# Substitutions in a minibinder directed at a bacterial acetyltransferase

The target was an acetyltransferase from Actinomycetota, possibly one domain of a larger protein. The binding site spanned several strands and the helices and loops beside them.

Target sequence: MTLSTDMTVTRSPDRRRYEAAVNGTTVAGFIDYQETSELVVLSHTDVDASFEGRGVGSALARAALDDVRDRGLKALVVCPFILGWLRRHREYRDVLFNAPPAKVTD

Starting binder, 65 residues: SNYPPLSEKGIKKILDPIIQLKKDGNDKKAEELLSILIKLIKKNGSKVSKKVRKLIKKVIKYVNQ

Structure prediction before any mutation:
């Protein structure tokens, strides 16, 4: 959709979720998380069937990982959706907990 | 939907880092991540097999030794 939805992703600490809201009120999907002082465990993703195909899951994954990076934390990703998404978005390797060090070939 | 909940495979993906952190001497981080695993299992109820529950119990014992 080229005329863009009014979708925003926010973190809800009380619900321990990143939530995608449409028009500021309707939750289209979420990522469940748990966190420690250093880690955010991304445990489950769900997108409402009525919003499938609109990029909600990708927006959630990007926003969650960006937030983890911005907060100086690491992500431990265990939910299947984000794991699959990360195969196409390797630029987030620096945010992942236990990611192998990048090889330096000199 | 096509967004399945935390599975036994996902639980194992948390278990492996817990074990490695303990092996590396990072006891506090291993304990913190174990605490998170326990919370996630409680949230999911009894969705784990007997085999996975036994593995979790072994890891709990290992971390607490």
């Amino acid at each position: 959709m080229t005329l863009s939805t009014d979708m925003t992703v926010t973190r809800s600490p009380d619900r321990r979720r990143y939530e995608a809201a449409v028009n500021g009120t309707t939750v289209a999907g979420f990522i469940d998380y748990q966190e420690t002082s250093e880690l955010v465990v991304l445990s489950h993703t769900d997108v409402d069937a009525s919003f499938e195909g609109r990029g909600v899951g990708s927006a959630l994954a990007r926003a969650a990982l960006d937030d983890v990076r911005d907060r100086g934390l690491k992500a431990l990703v265990v939910c299947p959706f984000i794991l699959g998404w990360l195969r196409r978005h390797r630029e987030y390797r620096d945010v992942l907990f236990n990611a192998p060090p990048a090889k330096v070939t000199d | 939907s096509n967004y399945p909940p935390l599975s036994e495979k996902g639980i194992k993906k948390i278990l492996d880092p817990i074990i490695q952190l303990k092996k590396d001497g990072n006891d506090k981080k291993a304990e913190e991540l174990l605490s998170i695993l326990i919370k996630l299992i409680k949230k999911n109820g009894s969705k784990v097999s007997k085999k996975v529950r036994k593995l979790i119990k072994k890891v709990i014992k290992y971390v607490n030794q």

On the target, the strands presented Q34, V41, S43, H44 through V47, and L76. Helices contributed P80, F81 and L83, and loops supplied T36, E38, V78 and the stretch from F97 to P101. The binder approached with its N-terminal loop and the first two of its three helices.

All structures and effects on binding described here were computed, not measured. Each candidate was built from and compared with the template, meaning the best design up to that point.

## 1. K29E

Binder K29, in helix 2, lay against target E38 and formed a salt bridge with it. Replacing it with glutamate was predicted to be strongly deleterious, and the starting design remained the template. No reliable binding arrangement emerged. The charge reversal probably turned an attraction into a repulsion between two carboxylates.

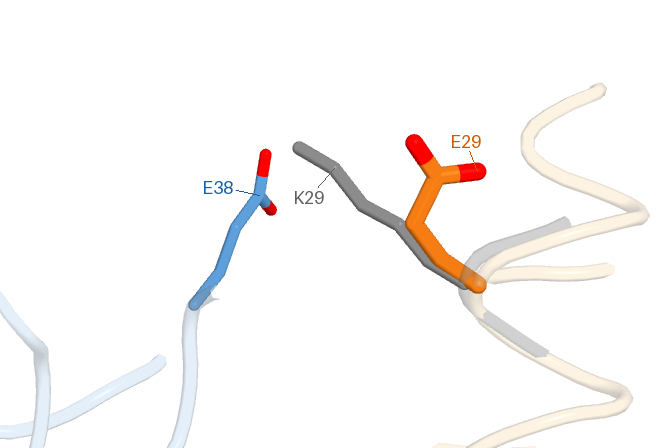
Binder K29E and target E38, with the old side chain in gray, the new one in orange and the target residue in blue. Here and below, any dashes link polar atoms that lie close in one sampled model; the description keeps to bonds found in a majority of the models.

## 2. I14Y

In helix 1, binder I14 rested on target V78. A tyrosine here was expected to reduce affinity sharply and was not kept. The candidate could not be placed on the target with confidence. Isoleucine suits a close nonpolar contact with valine, whereas a large ring bearing a hydroxyl may not have fitted.

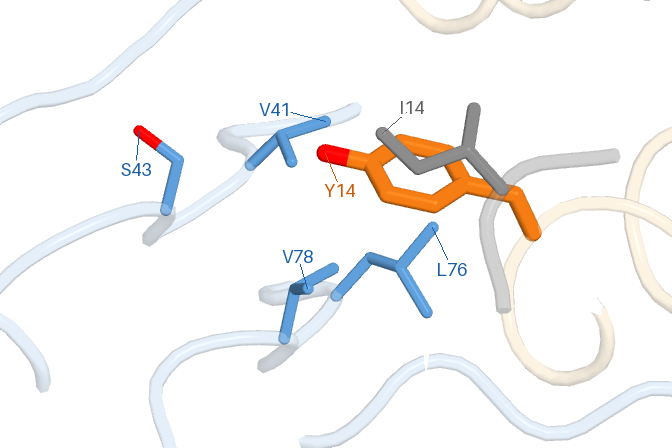
Binder I14Y with target V41, S43, L76 and V78.

## 3. P17E

Binder P17, also in helix 1, contacted target L76. The substitution to glutamate was predicted to be deleterious, so the template stood. Again the position of the binder was uncertain. A plausible cost was the placement of a charge against a leucine, although removing proline could also have altered the shape of the helix.

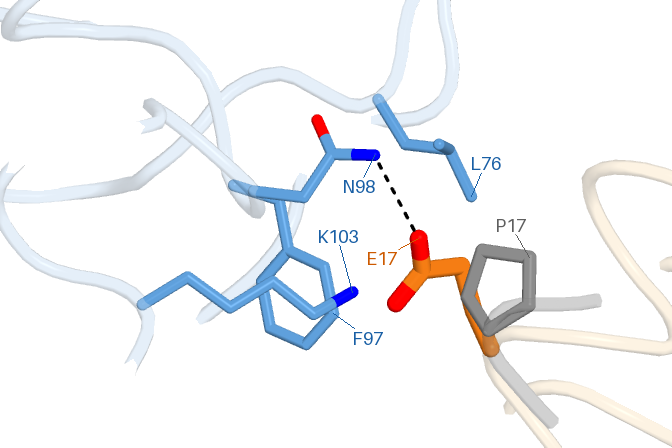
Binder P17E with target L76, F97, N98 and K103.

## 4. N44F

Binder N44, in helix 2, had no consistent partner on the target. Phenylalanine at this position was expected to enhance affinity greatly, and the candidate became the template.

The new ring packed against target H44. Elsewhere, binder S7 met target P80 and binder I14 reached target L76, while binder K9 came near the like-charged target R87. Binder K13 lost its contact with target V78, and binder I36 lost those with target E35 and T36. An aromatic ring offers a broad surface to a histidine, so the gain probably came from putting an unused position to work, perhaps helped by the accompanying adjustments.

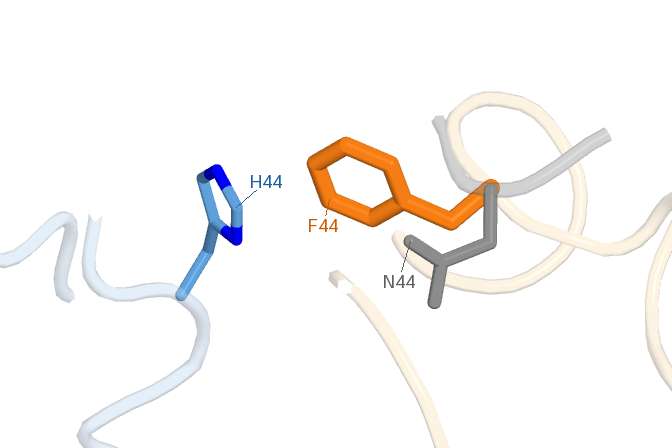
Binder N44F with target H44.

## 5. Y3E

In the N-terminal loop, binder Y3 nestled against target T45, D46, V47 and F81. Its replacement by glutamate was predicted to be highly deleterious and was discarded.

E3 made no lasting contact. Binder S7 also left target P80, although binder P17 gained target A99. Glutamate lacks the flat surface with which tyrosine covered this patch, and its charge may have been unwelcome near target D46.

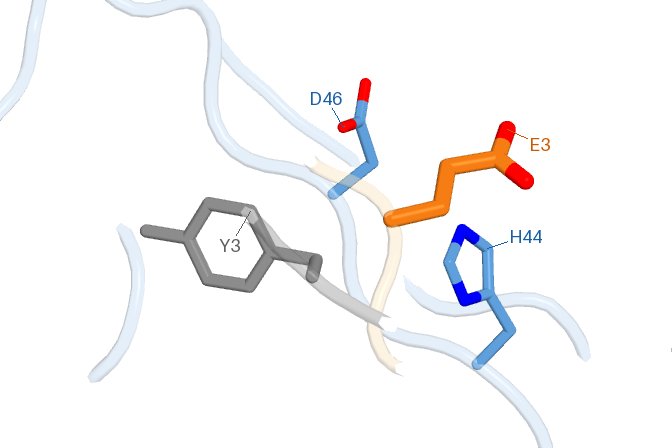
Binder Y3E with target H44 and D46.

## 6. Y3K+K29V

This candidate changed both binder Y3, on the target patch around V47 and F81, and binder K29, the partner of target E38. A large reduction in affinity was expected, and neither substitution was retained.

The binder adopted a different orientation, in which K3 had no stable partner and V29 only grazed target L83. Losing the aromatic packing and the salt bridge together probably left the original arrangement poorly supported, but this candidate could not apportion the cost.

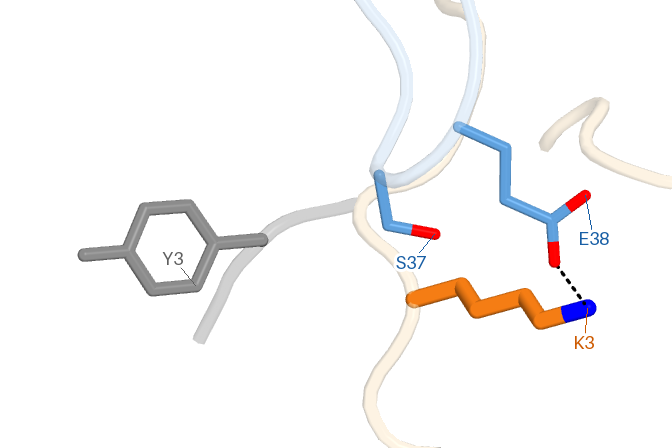
Binder Y3K with target S37 and E38.

## 7. G10S+K29E

Binder G10, in helix 1, lightly touched target V78 and L83. Serine was introduced there, together with the charge reversal at binder K29, opposite target E38. The pair was predicted to be strongly deleterious, leaving the template unchanged.

No dependable complex was obtained. K29E alone had behaved similarly in the starting design and might account for the result, so the effect of serine remained unknown.

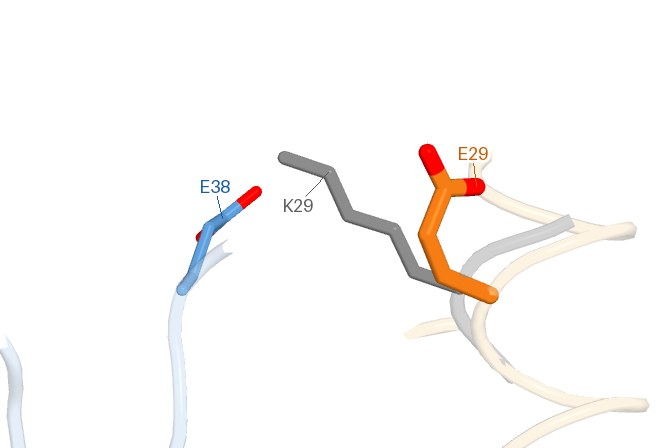
Binder K29E with target E38.

## 8. K39R

Binder K39, in helix 2, made only glancing contact with target Q34. Arginine preserved the charge, yet was expected to reduce affinity markedly and was not adopted.

R39 formed a hydrogen bond with target Q34, but the binder shifted. Binder Y3 left target T45, D46 and V47 and, along with binder P4, settled against target H44. Binder I36 regained target T36. The new hydrogen bond apparently did not compensate for displacing the tyrosine, a reminder that even a conservative substitution can rearrange distant contacts.

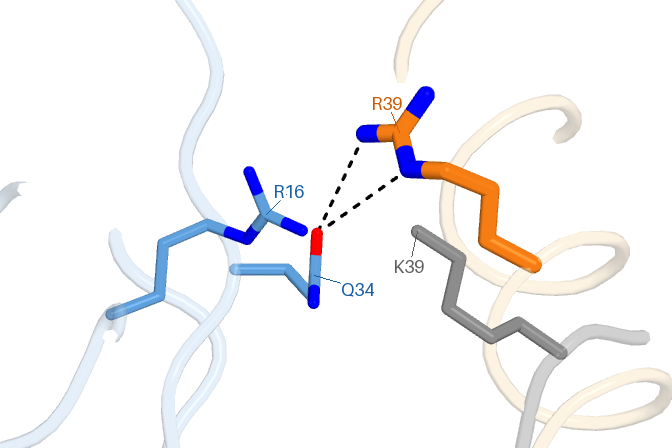
Binder K39R with target R16 and Q34.

## 9. N2L

Binder N2, in the N-terminal loop, formed a hydrogen bond with target E52. With leucine in its place, the predicted effect was strongly deleterious, and the template was kept.

The binder moved, and L2 lay against target R93. Binder Y3 lost target D46, and binder S7 lost target P80. A leucine side chain cannot donate a hydrogen bond, so the substitution may have released a polar contact that helped position the loop.

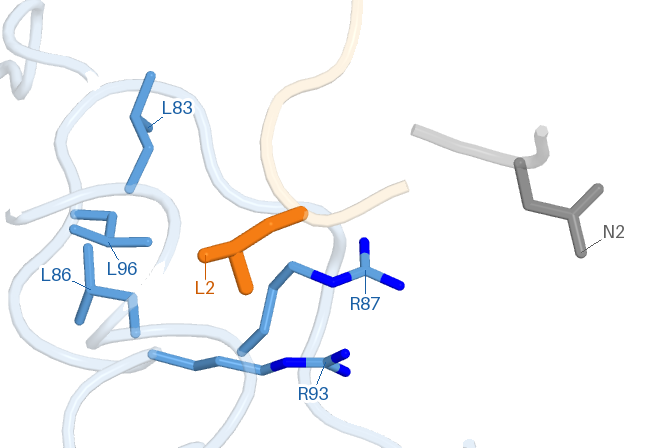
Binder N2L with target L83, L86, R87, R93 and L96.

## 10. E32D+L40V

Two helix 2 residues were shortened: binder E32, which contacted target T36, and binder L40, which contacted target S43. The combination was predicted to be neutral and was not carried forward.

D32 only brushed target T36, while V40 maintained the contact with target S43. Binder F44 added contacts with target D32 and S43, and binder S7 lost target P80. Each substitution preserved the character of its side chain, and the small gains and losses may have balanced.

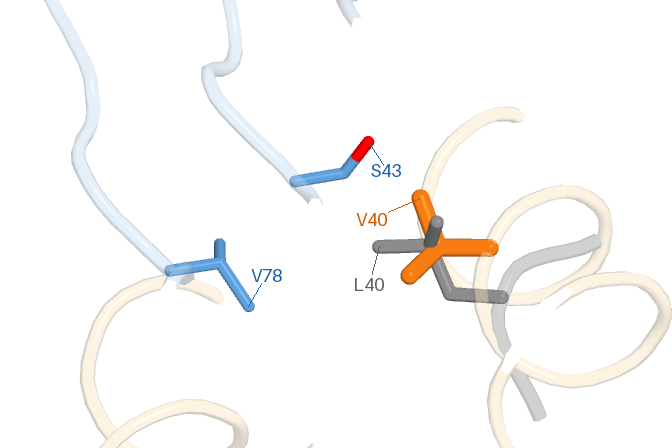
Binder L40V with target S43 and V78.

## 11. N2Y+Y3Q

Here tyrosine replaced binder N2, the partner of target E52, and glutamine replaced binder Y3, which covered target T45, D46, V47 and F81. Affinity was expected to fall steeply, so the template stayed as it was.

In a shifted complex, Y2 contacted target V47, while Q3 lay against target H44 and formed a hydrogen bond with target D46. Binder S7 lost target P80. A ring one position earlier apparently could not stand in for Y3, although the two substitutions were not separated.

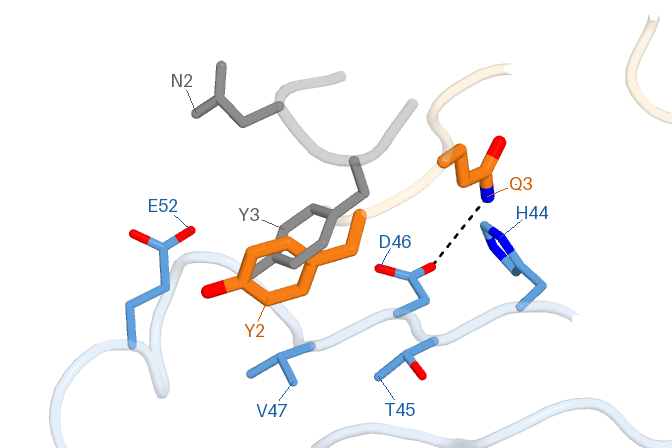
Binder N2Y+Y3Q with target H44, T45, D46, V47 and E52.

## 12. Y3K

Lysine was next placed at binder position 3 on its own, removing the ring from the target patch around V47 and F81. This was predicted to be highly deleterious and was set aside.

K3 contacted target H44 and formed a salt bridge with target D46. The binder shifted, with its I36 and L40 reaching target E35 and Q34, respectively, and its S7 leaving target P80. Since acidic, basic and uncharged polar replacements had all appeared in unfavorable candidates, the likely common cause was loss of the tyrosine's packing.

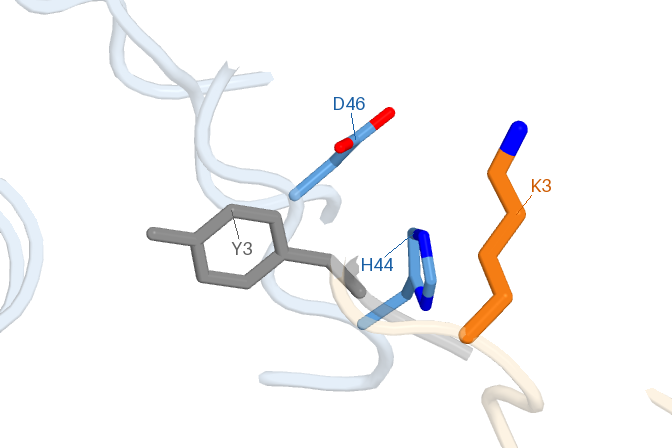
Binder Y3K with target H44 and D46.

## 13. K9L+K13M

Two lysines one turn apart in helix 1 were replaced. Binder K9 had been close to the positively charged target R87, and binder K13 had rested on target L83. The pair was predicted to be beneficial, and this candidate became the template.

Both L9 and M13 packed against target L83, and the like-charge pairing disappeared. Relief of repulsion and a better nonpolar match to the leucine could each have contributed. Neither substitution was examined alone, so the credit belonged to the pair.

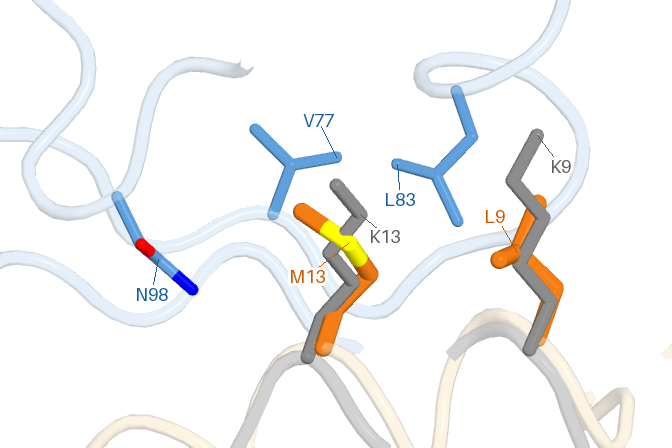
Binder K9L+K13M with target V77, L83 and N98.

## 14. P17A

In the new template, binder P17 touched target L76, F97 and N98. Alanine was expected to reduce affinity, and the proline was retained.

A17 still reached target L76 and F97 but not N98. Binder L21 gained target F97, while binder S7 lost target P80 and binder I14 lost target L76. Because glutamate had also been unfavorable here, charge alone was an unlikely explanation. The proline ring, or its influence on the helix, probably suited this surface.

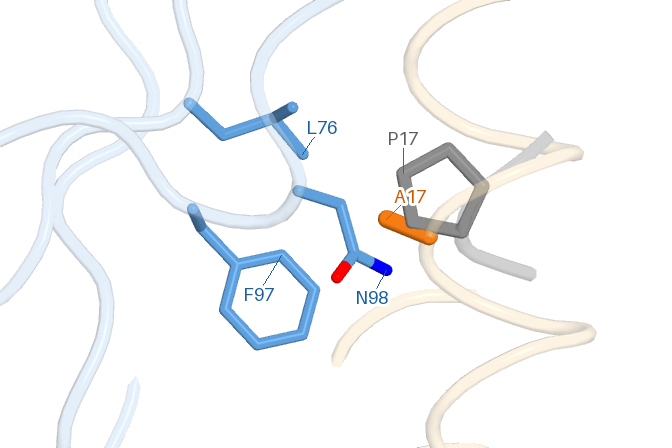
Binder P17A with target L76, F97 and N98.

## 15. L21N

Binder L21, in helix 1, had touched target F97 in the starting design but had no persistent contact in the current template. Asparagine was predicted to be beneficial, and the candidate replaced the template.

N21 likewise had no steady partner. However, binder L9 gained target P101, and binder M13 formed a backbone hydrogen bond with target N98. Binder P17 lost target L76, and binder L33 lost target L39. The effect seemed indirect, perhaps a resettling of helix 1 against the target loop, and the contacts did not reveal why asparagine would cause it.

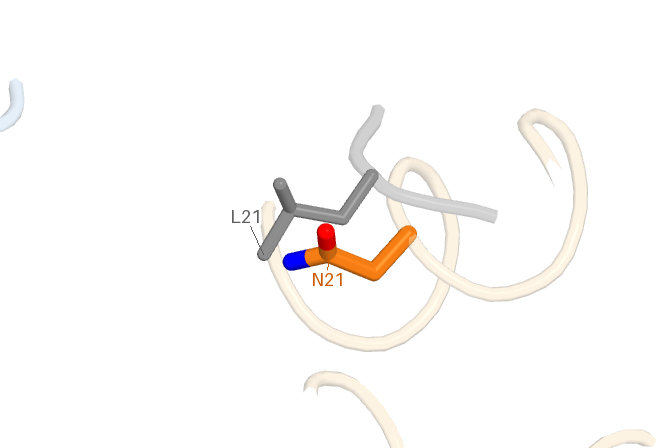
Binder L21N, with no target residue near enough to be drawn.

## 16. N26K

Binder N26 lay in the loop between helices 1 and 2, without a regular target contact. Lysine was expected to leave affinity essentially unchanged and was not kept. K26 also found no partner, so its charge was probably too remote to matter.

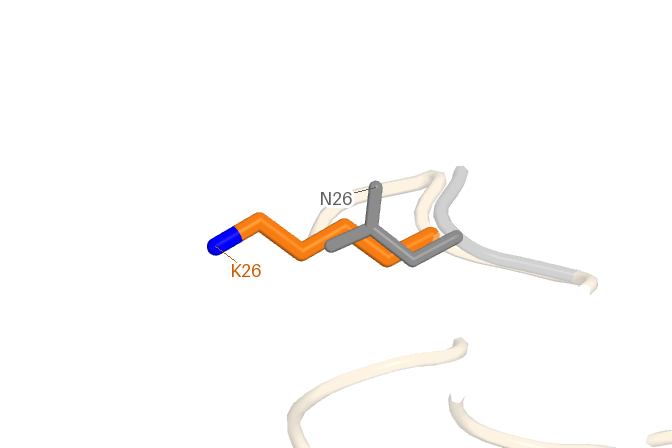
Binder N26K, with no target residue close enough to be shown.

## 17. Y62F

Binder Y62, in helix 3, did not steadily engage the target. Removing its hydroxyl was predicted to be neutral, and the template was unchanged. F62 likewise stayed clear of the interface, which probably explained the lack of effect.

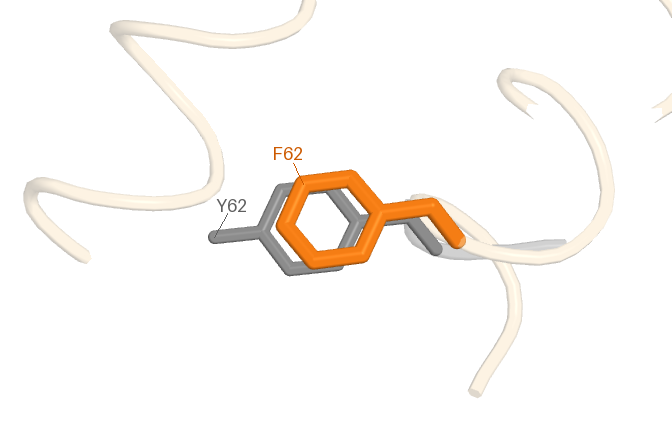
Binder Y62F, with no target residue within drawing range.

## The resulting design

The best design was candidate 15, which carried K9L+K13M+L21N+N44F. Its interface was modelled with confidence, and it was expected to have much greater affinity than the starting binder.

Final sequence: SNYPPLSELGIKMILDPIIQNKKDGNDKKAEELLSILIKLIKKFGSKVSKKVRKLIKKVIKYVNQ

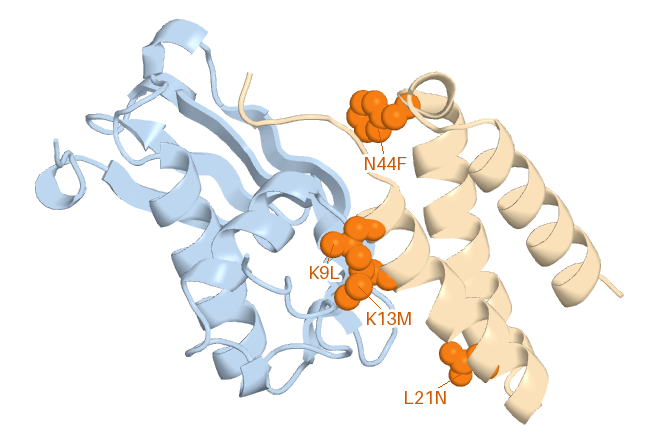
The final complex, with the target in pale blue, the binder in pale orange and the side chains that differ from the start as orange spheres.

## What the target favored

The predictions favored an aromatic residue on each of two neighboring target surfaces: binder Y3 on T45, D46, V47 and F81, and binder F44 on H44. Along binder helix 1, they favored nonpolar side chains, with L9 and M13 against target L83, the compact I14 against target L76 and V78, and P17 against target F97. Binder K29 supplied a positive charge for target E38, while binder E32, I36 and L40 covered target T36, Q34, V41 and S43. Asparagine was preferred to leucine at binder positions 2 and 21, in the latter case without a direct contact.

The changes to avoid, by these predictions, were charged or small polar replacements for binder Y3, an acid at position 29, a bulky ring at 14, loss of the proline at 17 and arginine at 39. Lysines at 9 and 13, near target L83 and R87, were also less favorable as a pair. New hydrogen bonds or salt bridges were not expected to repay the loss of the tyrosine's packing.